Reshaping a minibinder against a DUF4358 domain-containing protein

The binder covered a mixed surface on its target, a DUF4358 domain-containing protein from Oscillospiraceae: a methionine-rich patch with an acidic rim, a loop of small residues, and a helix bearing aromatic side chains. All structures and binding effects described here, however plausible, were computed rather than measured.

Target sequence: MKKLCAFLAAAVVCASMTSCGNQKDLTVDVNAMAKDLAEKVTYQDQIAPIDGDMAGMVYDIPEGVDNAVIYMGSGATAEEASVFEAKDEETAKKMKTSAEEHIKKQRDAFESYIPEEVKKLDKAIVEQKGRYVAVCVTDDTENAKKVIDGYLK

Starting binder, 90 residues: SEELEKLVKEIEEVAKIMMEFAPDNPELQKLAKSLFKSLKKGNYKKAAQYFVLVIYKFPLYVAKQGPSEEEIEILEKAVFLYEKFQKFLQ

Folding the sequences together gives this model.
């Protein structure tokens, strides 16, 4: 039973990456997902993780978001990769709205500062599946989508 | 090391100049104070995160009317120092 439960938990994660359509049963290692988004996607900038207790300084994070993993650029670009785990799908919808507002603020700031970064922000990925939200700002949207789909589909 | 001590001093100087452009912004002022405290304590990993947050939020405040040439130049220097600091810490 314990080995079958551990195998089923691993199989659920694998099914979530390849074939899962039910977001309510989805369990994702958000640290692994964010790390893959940072490492398997091409960025112009060097992006690095921040401590979780600083996440509220970057995003407006609603109550019930249990984990936030954020990789930030240096400020030379608008590039970032972030994954959020909410307690439920309704809270994740609120987090998605907060993430969309964050992208808009970034677009407004970069429009004056480094206007060429606006193109990346206009194609920013803000995706919710079940209780998870992923954000990625990059020119390499093809690989970003592949990584997100591998974890969230 | 002597390189790290010089880099820390340069970061402090740049952050002080950045705060002169945002004197009425309590959030940026608080972040800069946290940066200086972390540098003084030798908590360089945390200092780098405060520094990148200063860099990240600076354009949100100074870009409202289009940043001046001086504001762009100091921000570019801050980005350069942050990247150098991150390399030192890896």
């Amino acid at each position: 039973m314990k080995k079958l439960c551990a195998f089923l938990a691993a199989a659920v994660v694998c099914a979530s990456m390849t074939s899962c359509g039910n977001q309510k049963d989805l369990t994702v290692d958000v640290n692994a997902m964010a790390k893959d988004l940072a490492e398997k996607v091409t960025y112009q900038d060097q992006i690095a993780p921040i401590d979780g207790d600083m996440a509220g300084m970057v995003y407006d994070i609603p109550e019930g978001v249990d984990n936030a993993v954020i990789y930030m650029g240096s400020g030379a670009t608008a590039e970032e990769a972030s994954v959020f785990e909410a307690k439920d799908e309704e809270t994740a919808k609120k987090m998605k709205t907060s993430a969309e507002e964050h992208i808009k603020k970034q677009r407004d700031a970069f429009e004056s500062y480094i206007p060429e970064e606006v193109k990346k922000l206009d194609k920013a990925i803000v995706e919710q599946k079940g209780r998870y939200v992923a954000v990625c700002v990059t020119d390499d949207t093809e690989n970003a989508k592949k990584v997100i789909d591998g974890y969230l589909k | 090391s002597e390189e790290l001590e010089k880099l820390v001093k340069e970061i402090e100087e740049v952050a002080k100049i950045m705060m002169e452009f945002a004197p009425d912004n309590p959030e940026l002022q608080k972040l800069a104070k946290s940066l200086f405290k972390s540098l003084k304590k030798g908590n360089y990993k945390k200092a780098a995160q405060y520094f990148v947050l200063v860099i990240y939020k600076f354009p949100l405040y100074v870009a409202k009317q289009g940043p001046s040439e001086e504001e762009i130049e100091i921000l570019e220097k801050a980005v350069f120092l942050y990247e150098k600091f991150q390399k030192f810490l890896q």

The binder's helix 3 ran from target D51 and D53, across target M54, M57 and M72, toward target K105. Its helix 4 lay against the target's S74–A76 loop and Y113. Each candidate was made from the best design so far, called the template.

1. The replacement L53E changed a helix 3 leucine that rested against target M54, M57 and M72. With it in place, the binder was predicted to underperform the template by a wide margin. No reliable bound arrangement emerged, probably because burying a charge among methionines is costly. The starting design remained the template.

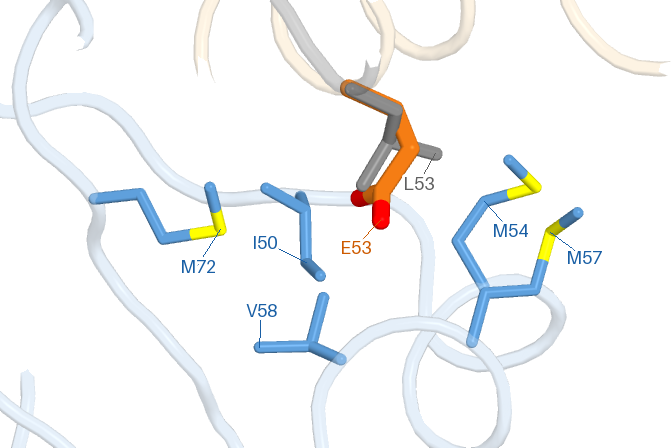
L53E, with the old side chain gray, the new one orange, and target residues including M54, M57 and M72 blue. Only one of the repeated predictions is pictured each time, with dashes for its possible hydrogen bonds; the text counts only contacts that most of the models share.

2. Y56Q, L60Q and Q86L came together. In helix 3, Y56 had touched target V58, M72, H102 and Q106, hydrogen-bonding to H102, and L60 had met target K105; in helix 4, Q86 had grazed target A48. The binder bearing them was predicted to stick better and became the template. Q56 touched target M72 and hydrogen-bonded to the G73 backbone, Q60 bonded to target Q106 and touched A109, and L86 stayed peripheral. Glutamine's amide may have suited these polar partners, though no replacement was isolated.

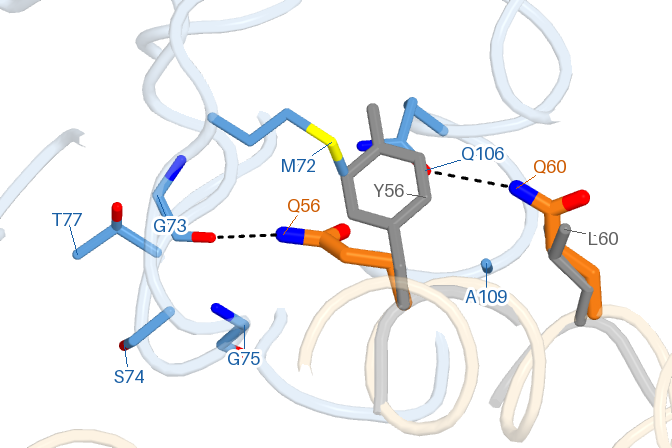
Y56Q and L60Q near target M72, G73, Q106 and A109.

3. This candidate combined Q49Y, G66L and L86H. Q49, in helix 3, had nestled against target I50, D51 and M54, hydrogen-bonding to D51's backbone and side chain. Loop residue G66 had no lasting contact, and L86 had brushed target Q46 and A48. Following these replacements, the modelled complex was far less stable. Y49 made neither hydrogen bond, and binder K46 lost its salt bridges to target D51 and D53. Contacts at 66 and 86 were unchanged, pointing to the acidic rim as the likely trouble.

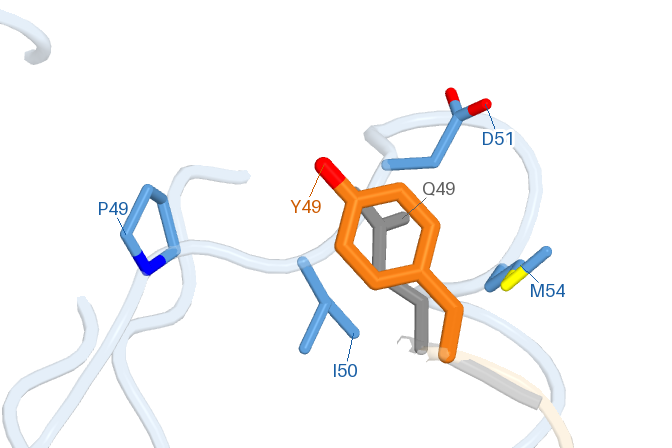
Q49Y beside target I50, D51 and M54.

4. Q56Y, Q60M and L86G replaced the glutamines bonded to target G73 and Q106, and the leucine near target Q46 and A48. Computed binding showed a loss relative to the template. Y56 leaned on target M72 and Q106, M60 only skimmed the target, and G86 had no stable partner. Losing the glutamines' hydrogen bonds was a plausible cause.

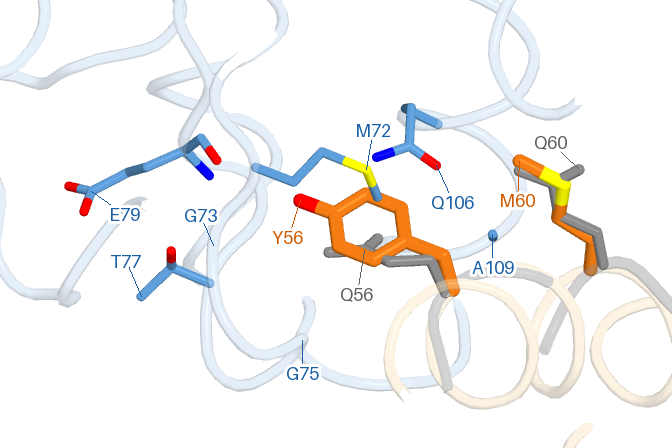
Q56Y and Q60M near target M72, G73, Q106 and A109.

5. Q49K, L75I and V79A altered the glutamine bonded to target D51 and two helix 4 residues lying on target Y113 and S74, respectively. This variant was predicted to be a much weaker binder than the template. I75 kept its partner, and A79 shifted to target A76. K49 formed a salt bridge with target D51, but that apparently could not make up for the glutamine's hydrogen bonds and other losses, including binder K46's bridge to target D53.

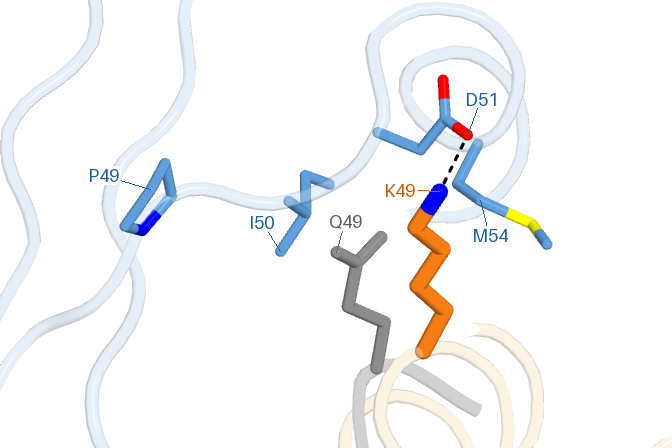
Q49K beside target I50, D51 and M54.

6. K87Q changed a helix 4 lysine that scarcely reached target Q46. Following this replacement, predicted binding was essentially unaltered, and the template kept K87. The glutamine made the same glancing contact, suggesting that the charge mattered little.

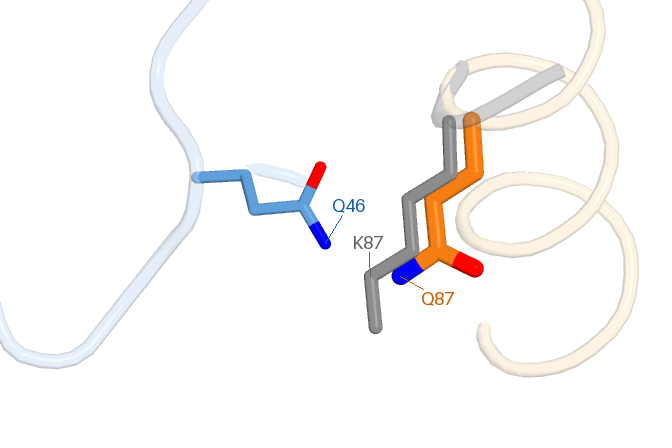
K87Q near target Q46.

7. E27Q, K46F and K57Q were tried together. E27, in helix 2, had grazed target M57. In helix 3, K46 had bridged target D51 and D53 while lying on M54, and K57 had hydrogen-bonded to the target's M57 backbone. With these in place, the modelled binder appeared to underperform the template. Q27 stayed marginal, Q57 lost steady contact, and F46 touched target D51 and M54 without salt bridges. Binder Q49 also lost its bond to target D51's side chain, so weakened polar pairing probably contributed.

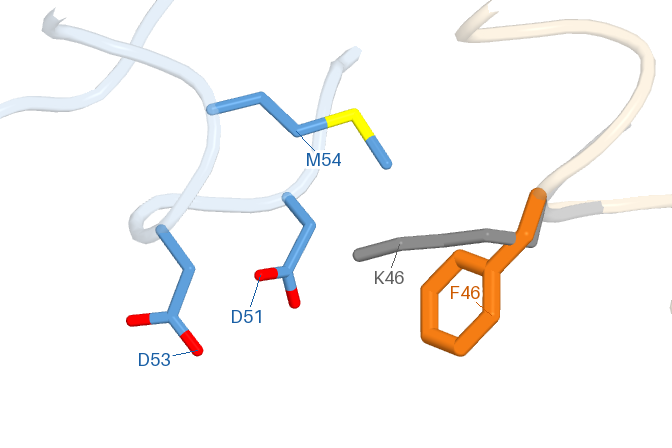
K46F beside target D51, D53 and M54.

8. K6E, Q49K and V79A changed a helix 1 lysine outside the interface, the glutamine at target D51 and the valine on target S74. The binder bearing them was expected to stick far worse than the template. A79 touched target S74 and A76, K49 paired with target D51, and binder K46 again lost its bridge to target D53. The resemblance to candidate 5 implicated the shared Q49K and V79A without separating them.

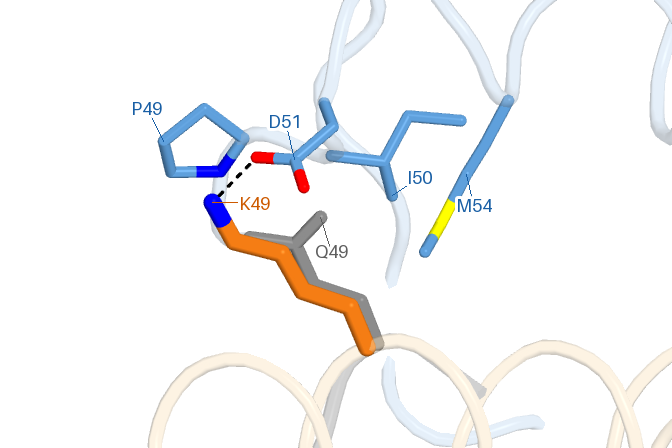
Q49K with target P49, I50, D51 and M54.

9. K87H revisited the lysine at the fringe of target Q46. Following the replacement, the computed complex was about equally stable, and the template stood. H87 had no persistent contact, while binder P67 gained one with target Y113. Position 87 again seemed to contribute little.

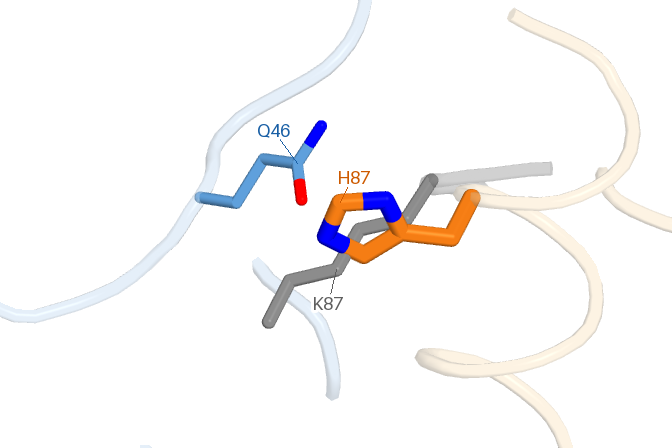
K87H near target Q46.

10. K46F, K57Y and V79Y put aromatic rings where the template had met target D51, D53 and M54, the M57 backbone, and S74, respectively. The predicted result for binding was a large loss. F46 gave up the salt bridges, Y57 traded a hydrogen bond for contact with target V58, and Y79 lay on target A76. Binder Q49 also lost a bond to target D51. Beyond these polar losses, tyrosine may have been too bulky for the target's small-residue loop.

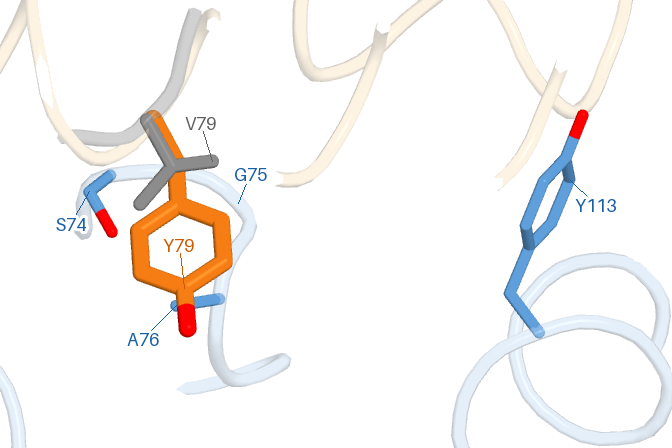
V79Y beside target S74, G75, A76 and Y113.

11. K46I, Y50W and P59F all fell in helix 3. K46 had bridged the acidic rim, Y50 had covered target M54 and M57, and P59 had touched target Y113. This variant was little different from the template in predicted binding and was not kept. I46 retained only target M54, W50 kept both methionines, and F59 reached target A109, F110 and Y113. Broader nonpolar packing may have offset the lost salt bridges and the hydrogen bonds lost by binder Q49, Q56 and K57.

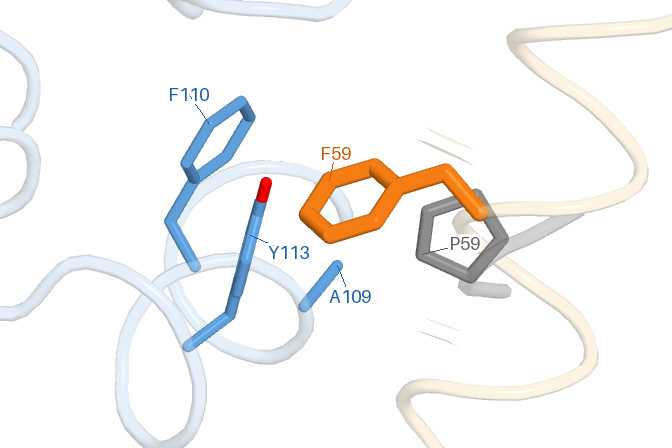
P59F beside target A109, F110 and Y113.

12. Q49L, Q60N and Y82R replaced the glutamines bonded to target D51 and Q106, and a helix 4 tyrosine resting on target S74. Following these changes, predicted binding was sharply reduced. The binder could not be placed with confidence, so no new contacts explained the result, although leucine's side chain cannot make the hydrogen bonds that Q49 did.

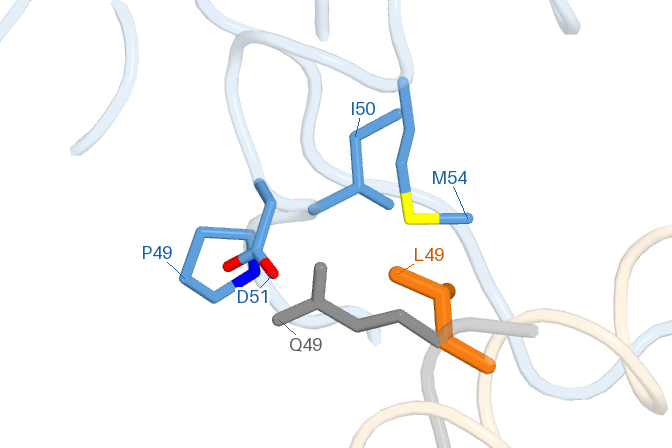
Q49L beside target I50, D51 and M54.

13. K46F, L75P and K87Y changed the lysine at the acidic rim, the leucine on target Y113 and the lysine near target Q46. With them in place, the binder was predicted to fall far short of the template. F46 held only target M54, P75 still touched target Y113, and Y87 had no steady partner. The lost salt bridges and a lost bond from binder Q49 to target D51 probably hurt, and proline may also have strained helix 4.

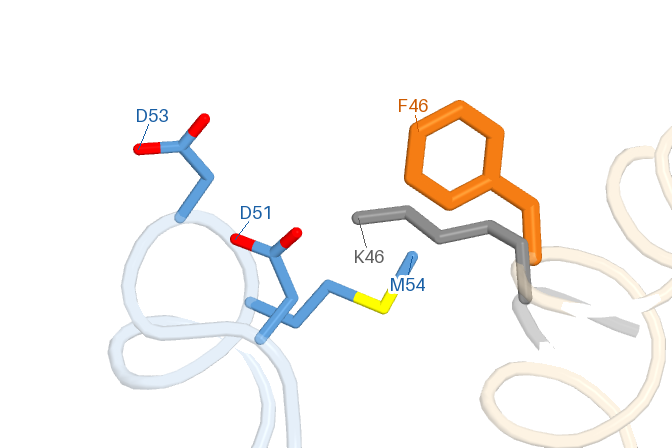
K46F with target D51, D53 and M54.

14. P67M changed a proline in the loop between helices 3 and 4 that had sat against target S112. The binder bearing it was predicted to stick better and became the template. M67 lay against target Y113 and hydrogen-bonded through its backbone to target S112, while binder Q56 gained a bond to target Q106. Unlike proline, methionine offers a backbone NH and a long, flexible side chain, either of which could have helped.

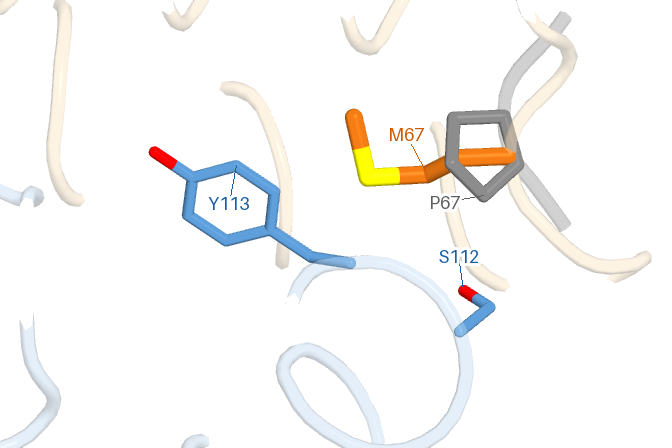
P67M beside target S112 and Y113.

15. This candidate carried G66H, V79I and E83Y. G66 had grazed target S112, V79 had covered target S74 to A76, and E83, in helix 4, had hydrogen-bonded to target S74 close to the like-charged D45. Following the replacements, the modelled complex was less stable. Y83 bonded to target D45 and S74, but I79 lost target S74, H66 made no lasting contact, and binder M67 lost its backbone bond. Extra bulk at 66 or 79 may have outweighed the relief of charge repulsion.

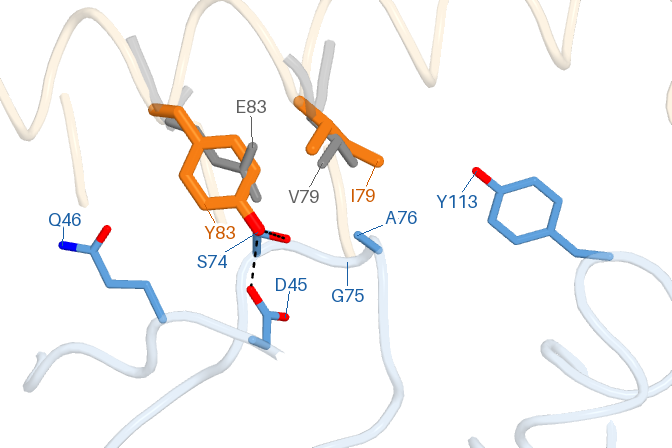
V79I and E83Y near target D45, S74, G75 and A76.

16. K57Y, P59I and E83N replaced the lysine bonded to the target's M57 backbone, a proline now just brushing target A109, and the glutamate at target S74 and D45. Computed binding showed a gain, and this candidate became the template. Y57 kept the backbone bond and also lay against target M57, I59 reached target F110 and Y113, and N83 hydrogen-bonded to target Q46 and S74. Added packing and reduced repulsion together probably outweighed the hydrogen bonds lost by binder Q56 and M67.

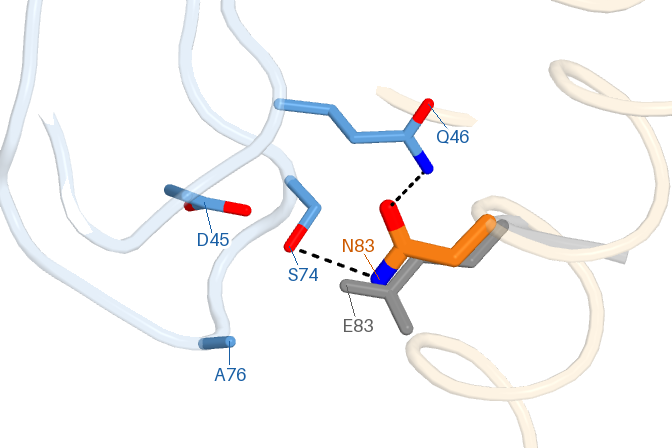
E83N beside target D45, Q46 and S74.

17. Y57K, Q60L and N83Q changed residues hydrogen-bonded to target M57, to K105 and Q106, and to Q46 and S74, respectively. This variant was predicted to bind about as well as the template and was not adopted. K57 kept the bond to target M57, L60 simply rested on target K105, and Q83 bonded only to target S74. The contacts did not explain why losing hydrogen bonds cost so little.

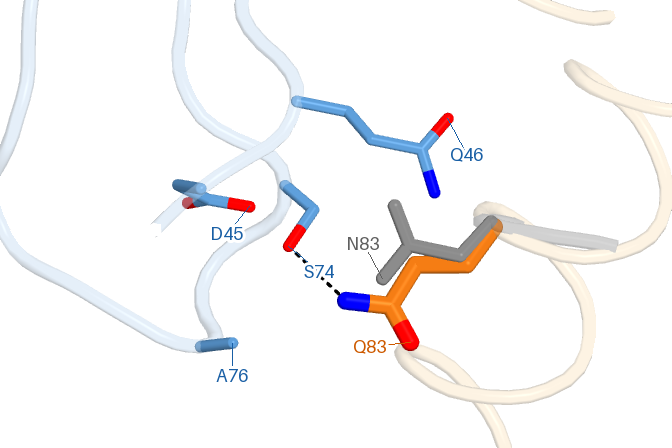
N83Q beside target D45, Q46 and S74.

The best design overall was candidate 16, predicted to bind far better than the start. It carried Y56Q, K57Y, P59I, L60Q, P67M, E83N and Q86L, and its interface was modelled with confidence.

Final binder: SEELEKLVKEIEEVAKIMMEFAPDNPELQKLAKSLFKSLKKGNYKKAAQYFVLVIQYFIQYVAKQGMSEEEIEILEKAVFLYNKFLKFLQ

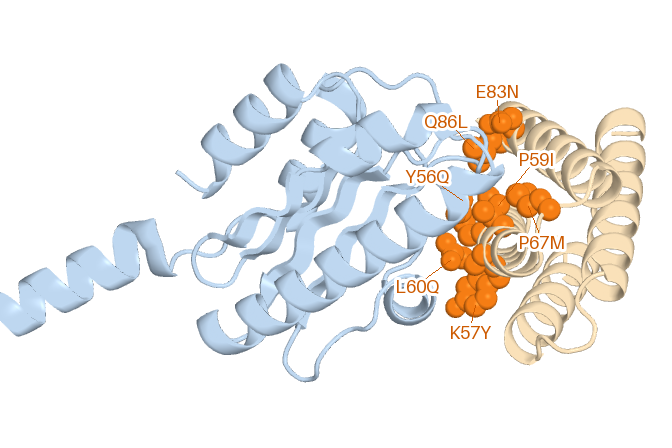
The final complex, with the target pale blue, the binder pale orange, and side chains that differ from the start as orange spheres.

Against this target, the predictions favored a nonpolar center, with binder L53 on the methionine patch, flanked by Y50 and V52. At the acidic rim they favored binder Q49 hydrogen-bonding to target D51, with K46 supplying positive charge. Toward target F110 and Y113 they favored hydrophobic binder side chains such as I59, M67 and L75, and P67M was the only gain traced to a single replacement. Neutral amides suited binder positions 56, 60 and 83, although leucine at 60 was tolerated in one combination. Binder V79 and Y82 covered the target's S74 loop, while position 87 was permissive.

The predictions argued most directly against an acidic residue at binder position 53. Every candidate that replaced Q49 or V79, or introduced F46, also lost predicted binding, but those replacements always came with others, so their individual costs remained uncertain.